Designing a minibinder against BamB

The starting design was a 93-residue minibinder that lay along an exposed strand of its target, the outer membrane biogenesis protein BamB from Halolamina pelagica (possibly a single domain of it).

Target sequence: MTGGPVVADDLVVVRSYSTVRAFDTAGEQRWTVTVPEPDPQAIAISDEHVFIPAGDRLYAIDQGGAEAWRHQVDDGRVGTPTVAGDAVVFQDGEGGLTARAVTDGSERWTVTTEADGQPIVTAEALFQASRRGVVGCGEN

Starting binder sequence: GEIDFGGRRLRPEQIFDLDEEILRAIQERIDELARESEGNPRQAQEAANEIKRLLRDVIDSPDPDDVVHFLVMKRDKKTGEWKPFHIHLRKAQ

Modelled complex:
Amino acid sequence: MTGGPVVADDLVVVRSYSTVRAFDTAGEQRWTVTVPEPDPQAIAISDEHVFIPAGDRLYAIDQGGAEAWRHQVDDGRVGTPTVAGDAVVFQDGEGGLTARAVTDGSERWTVTTEADGQPIVTAEALFQASRRGVVGCGEN
Amino acid sequence: GEIDFGGRRLRPEQIFDLDEEILRAIQERIDELARESEGNPRQAQEAANEIKRLLRDVIDSPDPDDVVHFLVMKRDKKTGEWKPFHIHLRKAQ
């Protein structure tokens, strides 16, 4: 089971390659979606939607299995999403780190960053880090 | 322009020295933030562990020019807008 189970309210969602399946608390499958990406990056879930990264797109799937919205990056691949409150945060390909409204995918903010690690997101702050060997370059 | 990070007031885009005392303070703050995370708790703990590993790697690095770059986004309580802060930490000499 790749992409790990995520749980919200009455829904347990798992991903295996291109297939994402949602089950109720009784173990009955409620829906199945297929995305055009066999690489099973981890999914995220909010009270409203399931967020499924698939190559250059992020799909937001509602509780009934229908696509609520999608986001397509211009260059590169979508990073693994993290839900924080009413926003979903993910790497927007080569465009940096972006936060989008859970409900409709509208942009809250985007920041260009060389950091590419998984962020920690709270109600008031976000932290992301990477290692660089650039500062002080050219000594000697 | 300053932010509170690891018990210190830091200015964006400056390079700051990372010694064992500061490393410890930052790691404790990162663990605290992971517990306060609004996202998936497992994802938050994994992110925290990775950040702590990066910090240790820089401390232990034989290259004095190795740097950890932090992006810190903070929400302005009055406007609701998120502001980016870029902080660079290097091994203390």

The binder's fourth strand paired with the target backbone from Glu124 to Arg132. Its helices covered target Ile120, Phe127 and Ala129, while its fifth strand reached target Trp109 and Val111. All structures and binding effects described here came from computer prediction, and none from a laboratory experiment.

In each step, substitutions were made in the binder and compared with the parent, the best design up to then.

Step 1. F5L, D65M and H69Y altered Phe5, which rested on target Phe127; Asp65, which skirted target Arg132 to Val135; and His69, which paired with the target Ser130 backbone and leaned on target Arg132. The predicted interface was plausibly less stable, and the parent stayed. No reliable pose emerged, so the cause was unclear.

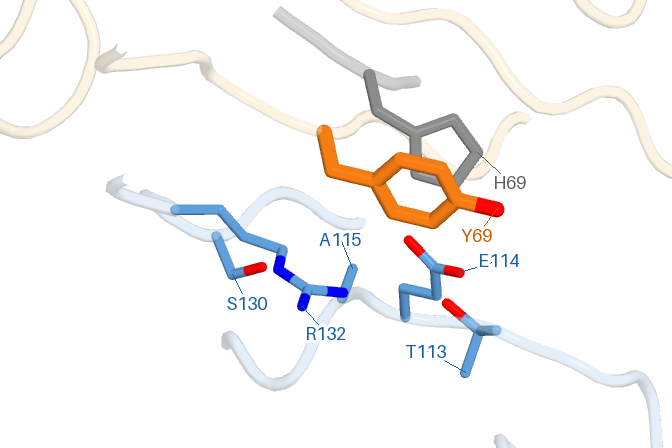
H69Y near target Glu114, Ser130 and Arg132, with the old side chain gray, the new one orange and target residues blue. These views use one predicted model apiece and draw its polar contacts as dashes; the discussion ignores those that don't recur across predictions.

Step 2. Q43K, V67E and R75N replaced Gln43, hydrogen-bonded to the target Pro81 backbone, and Val67 and Arg75, paired with target Arg132 and Glu124 respectively. In silico, these substitutions were expected to lower affinity sharply, and they were dropped. The binder could not be placed with confidence; disturbing both ends of the paired strand may have been costly.

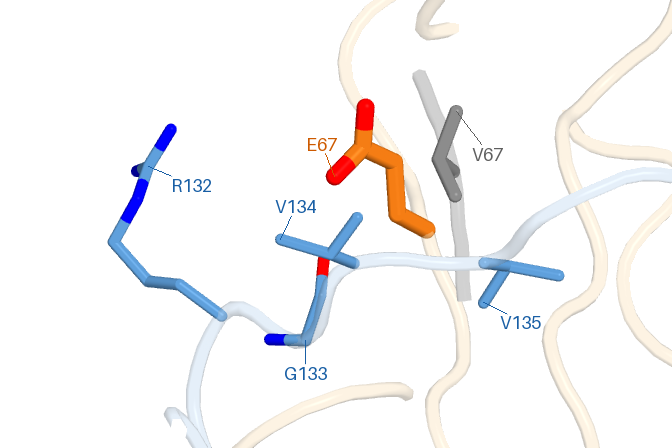
V67E beside target Arg132, Gly133, Val134 and Val135.

Step 3. S37F and M73Q changed Ser37, hydrogen-bonded to the target Val121 backbone, and Met73, nestled against target Trp109, Val111 and Leu126. The modelled complex seemed more loosely bound, so the parent remained. The pose was uncertain, but phenylalanine lacks serine's hydroxyl, and polar glutamine probably suited that greasy patch poorly.

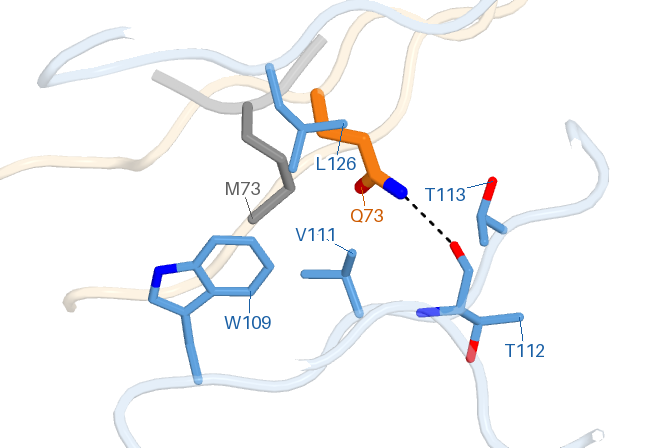
M73Q near target Trp109, Val111 and Leu126.

Step 4. L54I and M73F altered Leu54, which touched target Ala129 and Ser130, and again Met73 on its hydrophobic patch. The computed interface was plausibly less stable, and neither was kept. No dependable pose was found. Both residues stayed nonpolar, suggesting that shape mattered at one site or both.

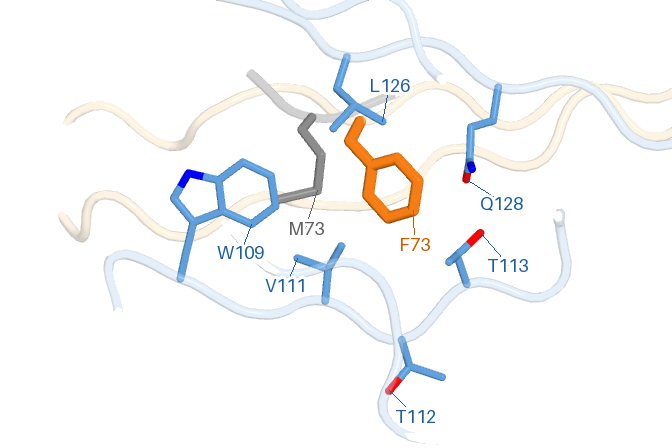
M73F among target Trp109, Val111, Leu126 and Gln128.

Step 5. H69V alone replaced the histidine beside target Ser130 and Arg132. In silico, it was expected to leave affinity about the same, and the parent stood. Valine, a good strand former, kept the backbone pairing and touched target Glu114 and Arg132, so the imidazole appeared dispensable in this parent.

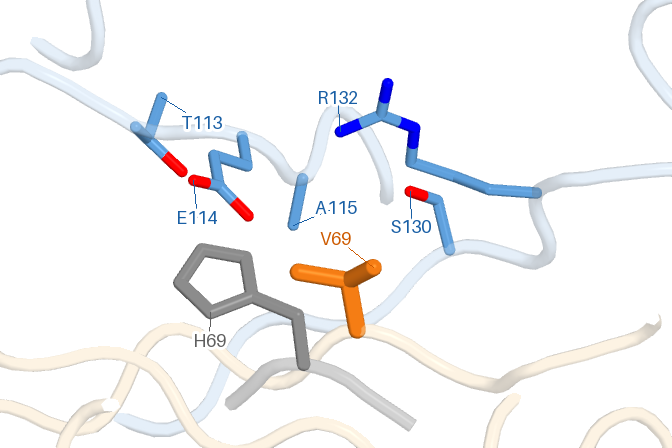
H69V with target Glu114, Ser130 and Arg132.

Step 6. G39K and D65I changed loop residues that only grazed the target, Gly39 near target Val83 and Asp65 near target Gly133. The predicted complex seemed more loosely bound, and both were discarded. With no trustworthy pose, contacts offered no explanation, though glycine and aspartate often help loops turn.

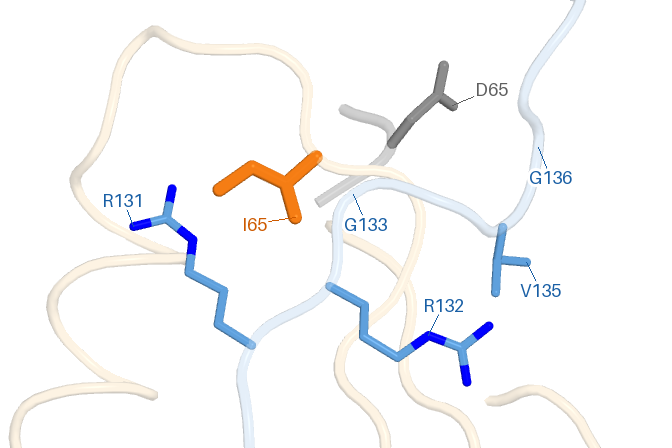
D65I, laid onto the parent's pose, near target Arg131, Arg132 and Val135.

Step 7. E38V, S61G and F70D replaced Glu38, which lay against target Ala84, Thr122 and Ala123; Ser61, just within reach of target Arg131; and Phe70, which covered target Ala129. The modelled interface was plausibly far less stable, leaving the parent in place. No clear pose resulted. Burying aspartate where phenylalanine had been was one likely penalty.

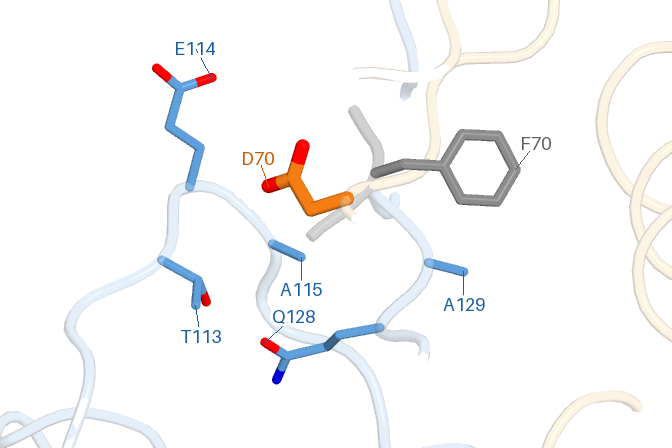
F70D near target Gln128 and Ala129.

Step 8. I51M, V67S and H86N altered Ile51, seated on target Ile120 and Ala129; Val67, against target Arg132 and Val135; and His86, which brushed target Val111 and Thr112. In silico, they were expected to raise affinity, and this design became the parent. Met51 kept isoleucine's partners and also reached target Pro119, Phe127 and Gln128. Ser67 retained only the backbone pairing, and Asn86 made little contact. Elsewhere, binder His69 gained a hydrogen bond to target Glu114. Flexible methionine may have filled the hydrophobic surface better, although no substitution was tested alone.

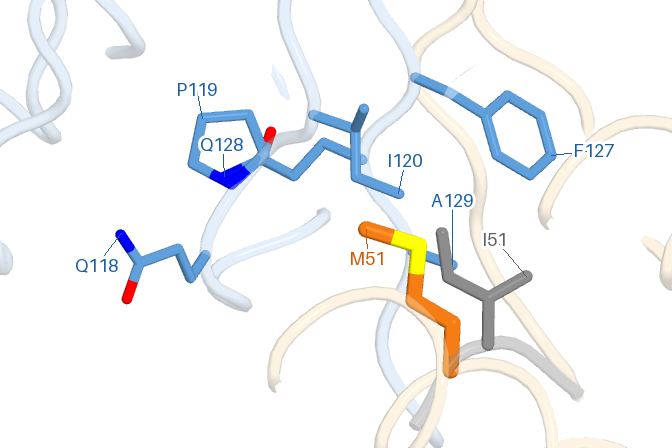
I51M among target Pro119, Ile120, Phe127, Gln128 and Ala129.

Step 9. E38Y and H69V replaced Glu38, paired with the target Val121 backbone, and His69, now bonded to target Glu114. The computed complex seemed much more loosely bound, and the pair was rejected. Tyr38 kept glutamate's contacts, but Val69 lost target Glu114, and binder Ile26 and Ile30 left target Phe127. Histidine may have mattered more in this parent, though tyrosine's share was unresolved.

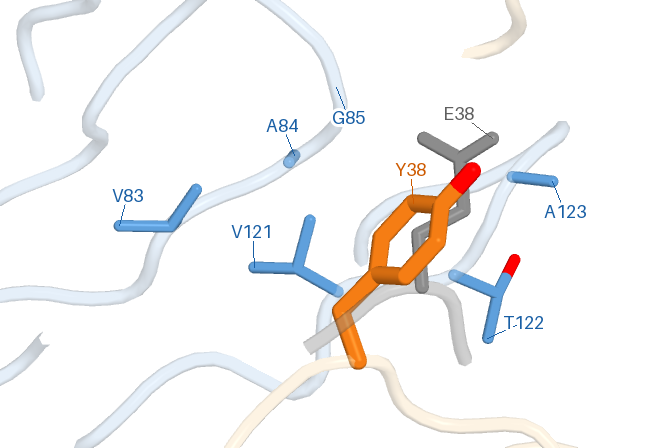
E38Y beside target Ala84, Val121, Thr122 and Ala123.

Step 10. I26D, A34V and L71P changed Ile26, on target Phe127; Ala34, marginally near target Ile120; and Leu71, which paired with target Gln128 and contacted target Val111, Thr113 and Leu126. The predicted interface was plausibly far less stable, so the parent held. No pose was convincing. Proline lacks the amide hydrogen needed for strand pairing, and aspartate was probably a poor neighbor for an aromatic ring.

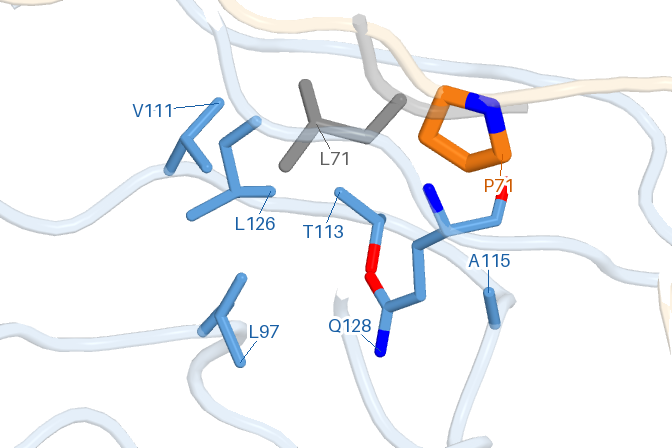
L71P near target Val111, Thr113, Leu126 and Gln128.

Step 11. R29L, E36K and S61N altered Glu36, against target Thr122, and Arg29 and Ser61, which scarcely reached target Ala125 and Arg131 respectively. In silico, they were expected to lower affinity, and none was retained. Lys36 still met target Thr122, and the other two stayed peripheral. The cost may have been indirect, as binder Ile26, Met51 and Trp82 each lost a contact.

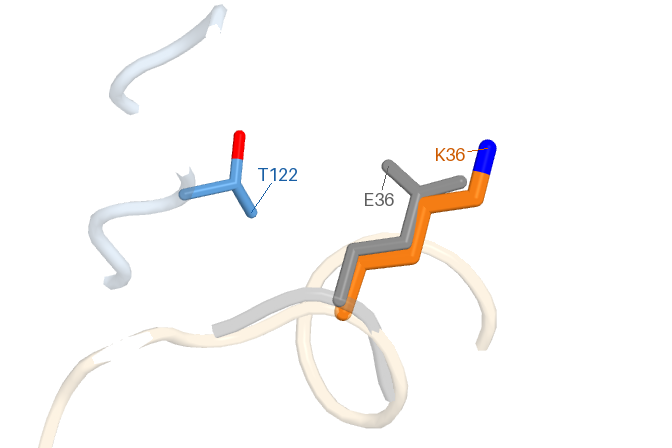
E36K next to target Thr122.

Step 12. A47R and H69V replaced Ala47, which touched target Gln118 and Ile120, and His69, the partner of target Glu114. The modelled complex seemed more loosely bound, and the parent was unchanged. Arg47 formed hydrogen bonds to target Thr82, Gln118 and the Pro119 backbone, yet Val69 again lost target Glu114. That loss, shared with step 9, cast suspicion on valine.

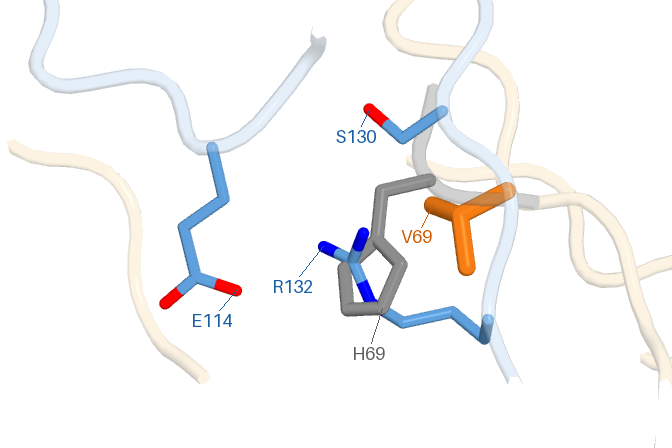
H69V beside target Glu114, Ser130 and Arg132.

Step 13. E38Y and F70M changed Glu38, against target Ala84, Thr122 and Ala123, and Phe70, against target Phe127 and Ala129. The predicted interface was plausibly far more stable, making this the new parent. Tyr38 kept its backbone pairing and spread onto target Gly85, Met70 touched only target Phe127, and binder Asn86 gained a hydrogen bond to target Thr113. The ring may have covered those small residues well while methionine eased crowding. Credit could not be divided, but the contrast with step 9 suggested that Tyr38 depended on its companions.

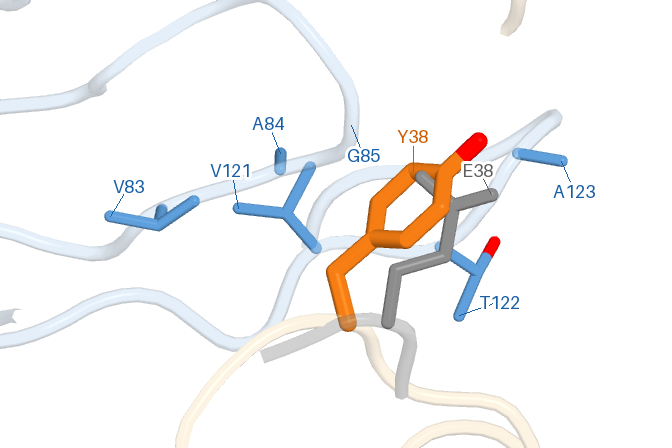
E38Y with target Ala84, Gly85, Val121, Thr122 and Ala123.

Step 14. A44S and M73T altered Ala44, at the fringe of target Ile120, and Met73, on target Trp109, Val111 and Leu126. In silico, they were expected to lower affinity greatly, and both were abandoned. The pose was unresolved. Together with steps 3 and 4, this hinted that the patch preferred a long, flexible, nonpolar chain, though Met73 was never changed alone.

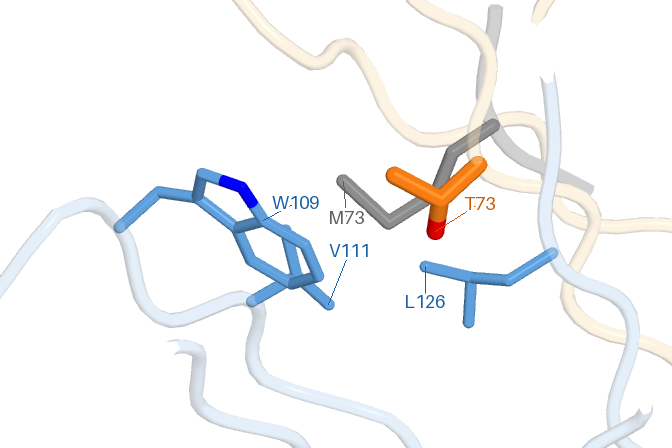
M73T facing target Trp109, Val111 and Leu126.

Step 15. S61Y alone replaced the serine that lightly touched target Arg131. The computed complex seemed much more loosely bound, so serine stayed. Tyr61 made a backbone hydrogen bond to target Arg131, but binder Ser67 lost its bond to the target Arg132 backbone, and binder Met51 left target Ala129. The bulky ring may have displaced that end of the interface.

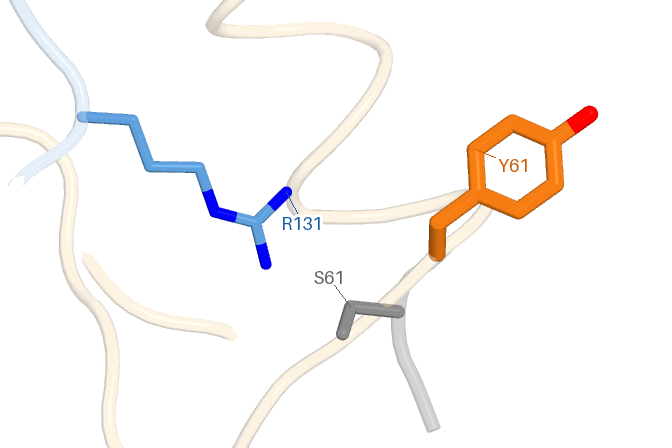
S61Y beside target Arg131.

Step 16. R42M and R75Q changed Arg42, faintly contacting target Gly4, and Arg75, paired with and resting on target Glu124. The modelled interface was plausibly less stable, and the parent survived. Met42 remained marginal, Gln75 kept both contacts, and binder Trp82 lost target Ala123. Contacts explained little, but removing positive charge near target Glu124 might have hurt, as in step 2.

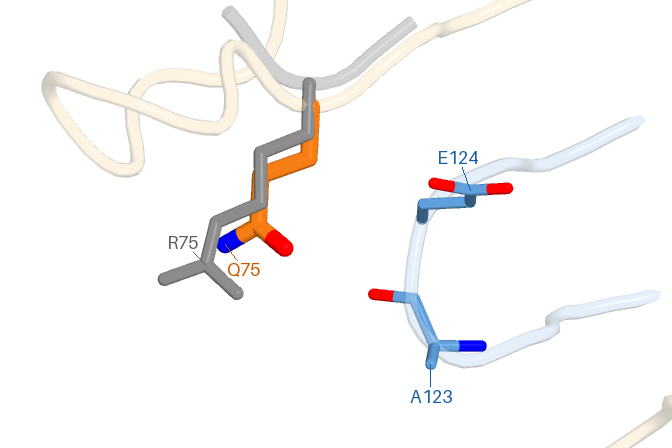
R75Q near target Ala123 and Glu124.

Step 17. I26L, N40E and R42K altered Ile26, on target Phe127, and Asn40 and Arg42, which skimmed target Val6 and Gly4 respectively. In silico, they were expected to leave affinity roughly unchanged, and they were not adopted. Leu26 still met target Phe127, Glu40 settled against target Val6, and Lys42 made no lasting contact. Conservative or peripheral changes appeared tolerable here.

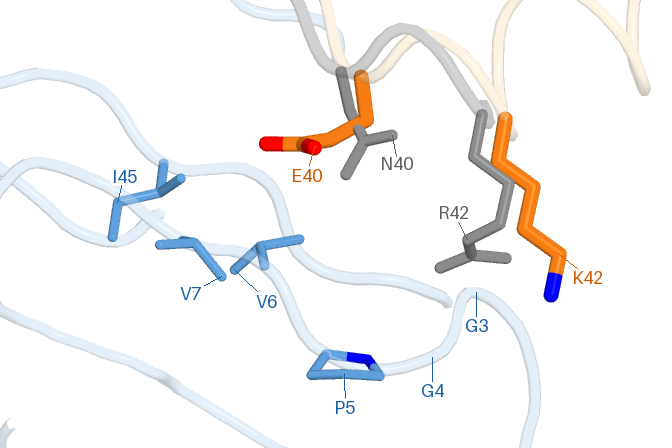
N40E and R42K near target Gly4, Pro5 and Val6.

Step 18. A47R alone replaced the alanine against target Gln118. The predicted complex seemed more tightly bound, and the substitution was kept. Arg47 lay along target Gln118 without the hydrogen bonds of step 12, so contacts did not readily explain the gain. The result supported blaming H69V for that earlier setback, although the parents differed.

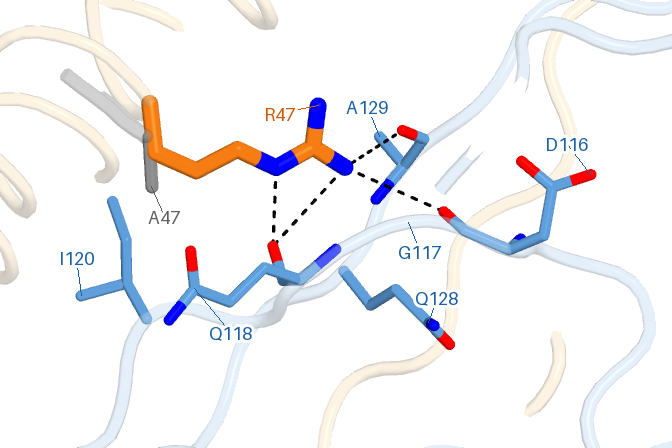
A47R near target Gln118, Ile120 and Gln128.

The best design overall came from step 18 and carried E38Y, A47R, I51M, V67S, F70M and H86N. It was predicted to bind far better than the starting design, with a confidently modelled interface.

Final binder sequence: GEIDFGGRRLRPEQIFDLDEEILRAIQERIDELARESYGNPRQAQERANEMKRLLRDVIDSPDPDDSVHMLVMKRDKKTGEWKPFNIHLRKAQ

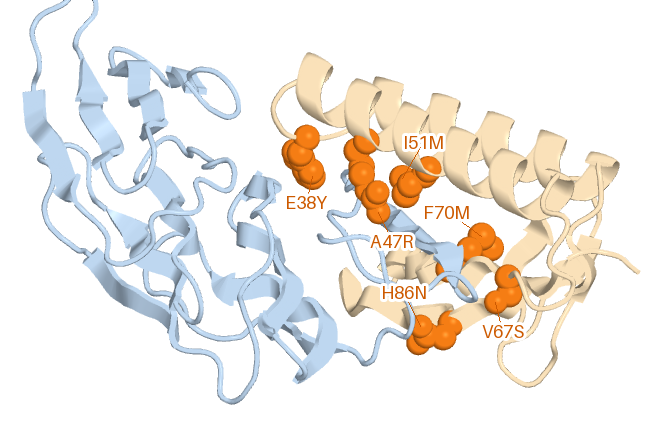
The final complex, with the target pale blue, the binder pale orange and side chains differing from the start as orange spheres.

The predictions favored a binder that paired its backbone with target Glu124 to Arg132, through binder Arg75, Met73, Leu71, His69 and Ser67, and covered both faces of that strand. On one face, target Phe127 drew nonpolar side chains at binder positions 5, 26, 30, 33, 51, 70 and 72, with methionine at 51 and 70. On the other, target Trp109, Val111 and Leu126 suited binder Leu71, Met73 and Trp82.

Around this core, the predictions favored binder Tyr38 over target Ala84 and Thr122, Arg47 beside target Gln118, His69 near target Glu114, Asp66 opposite target Arg131 and Arg75 beside target Glu124. Bulk at binder position 61 was disfavored. So, less certainly because they came in combinations, were proline in the paired strand, aspartate in the hydrophobic core, replacements for Met73, and valine at position 69 once histidine had engaged target Glu114.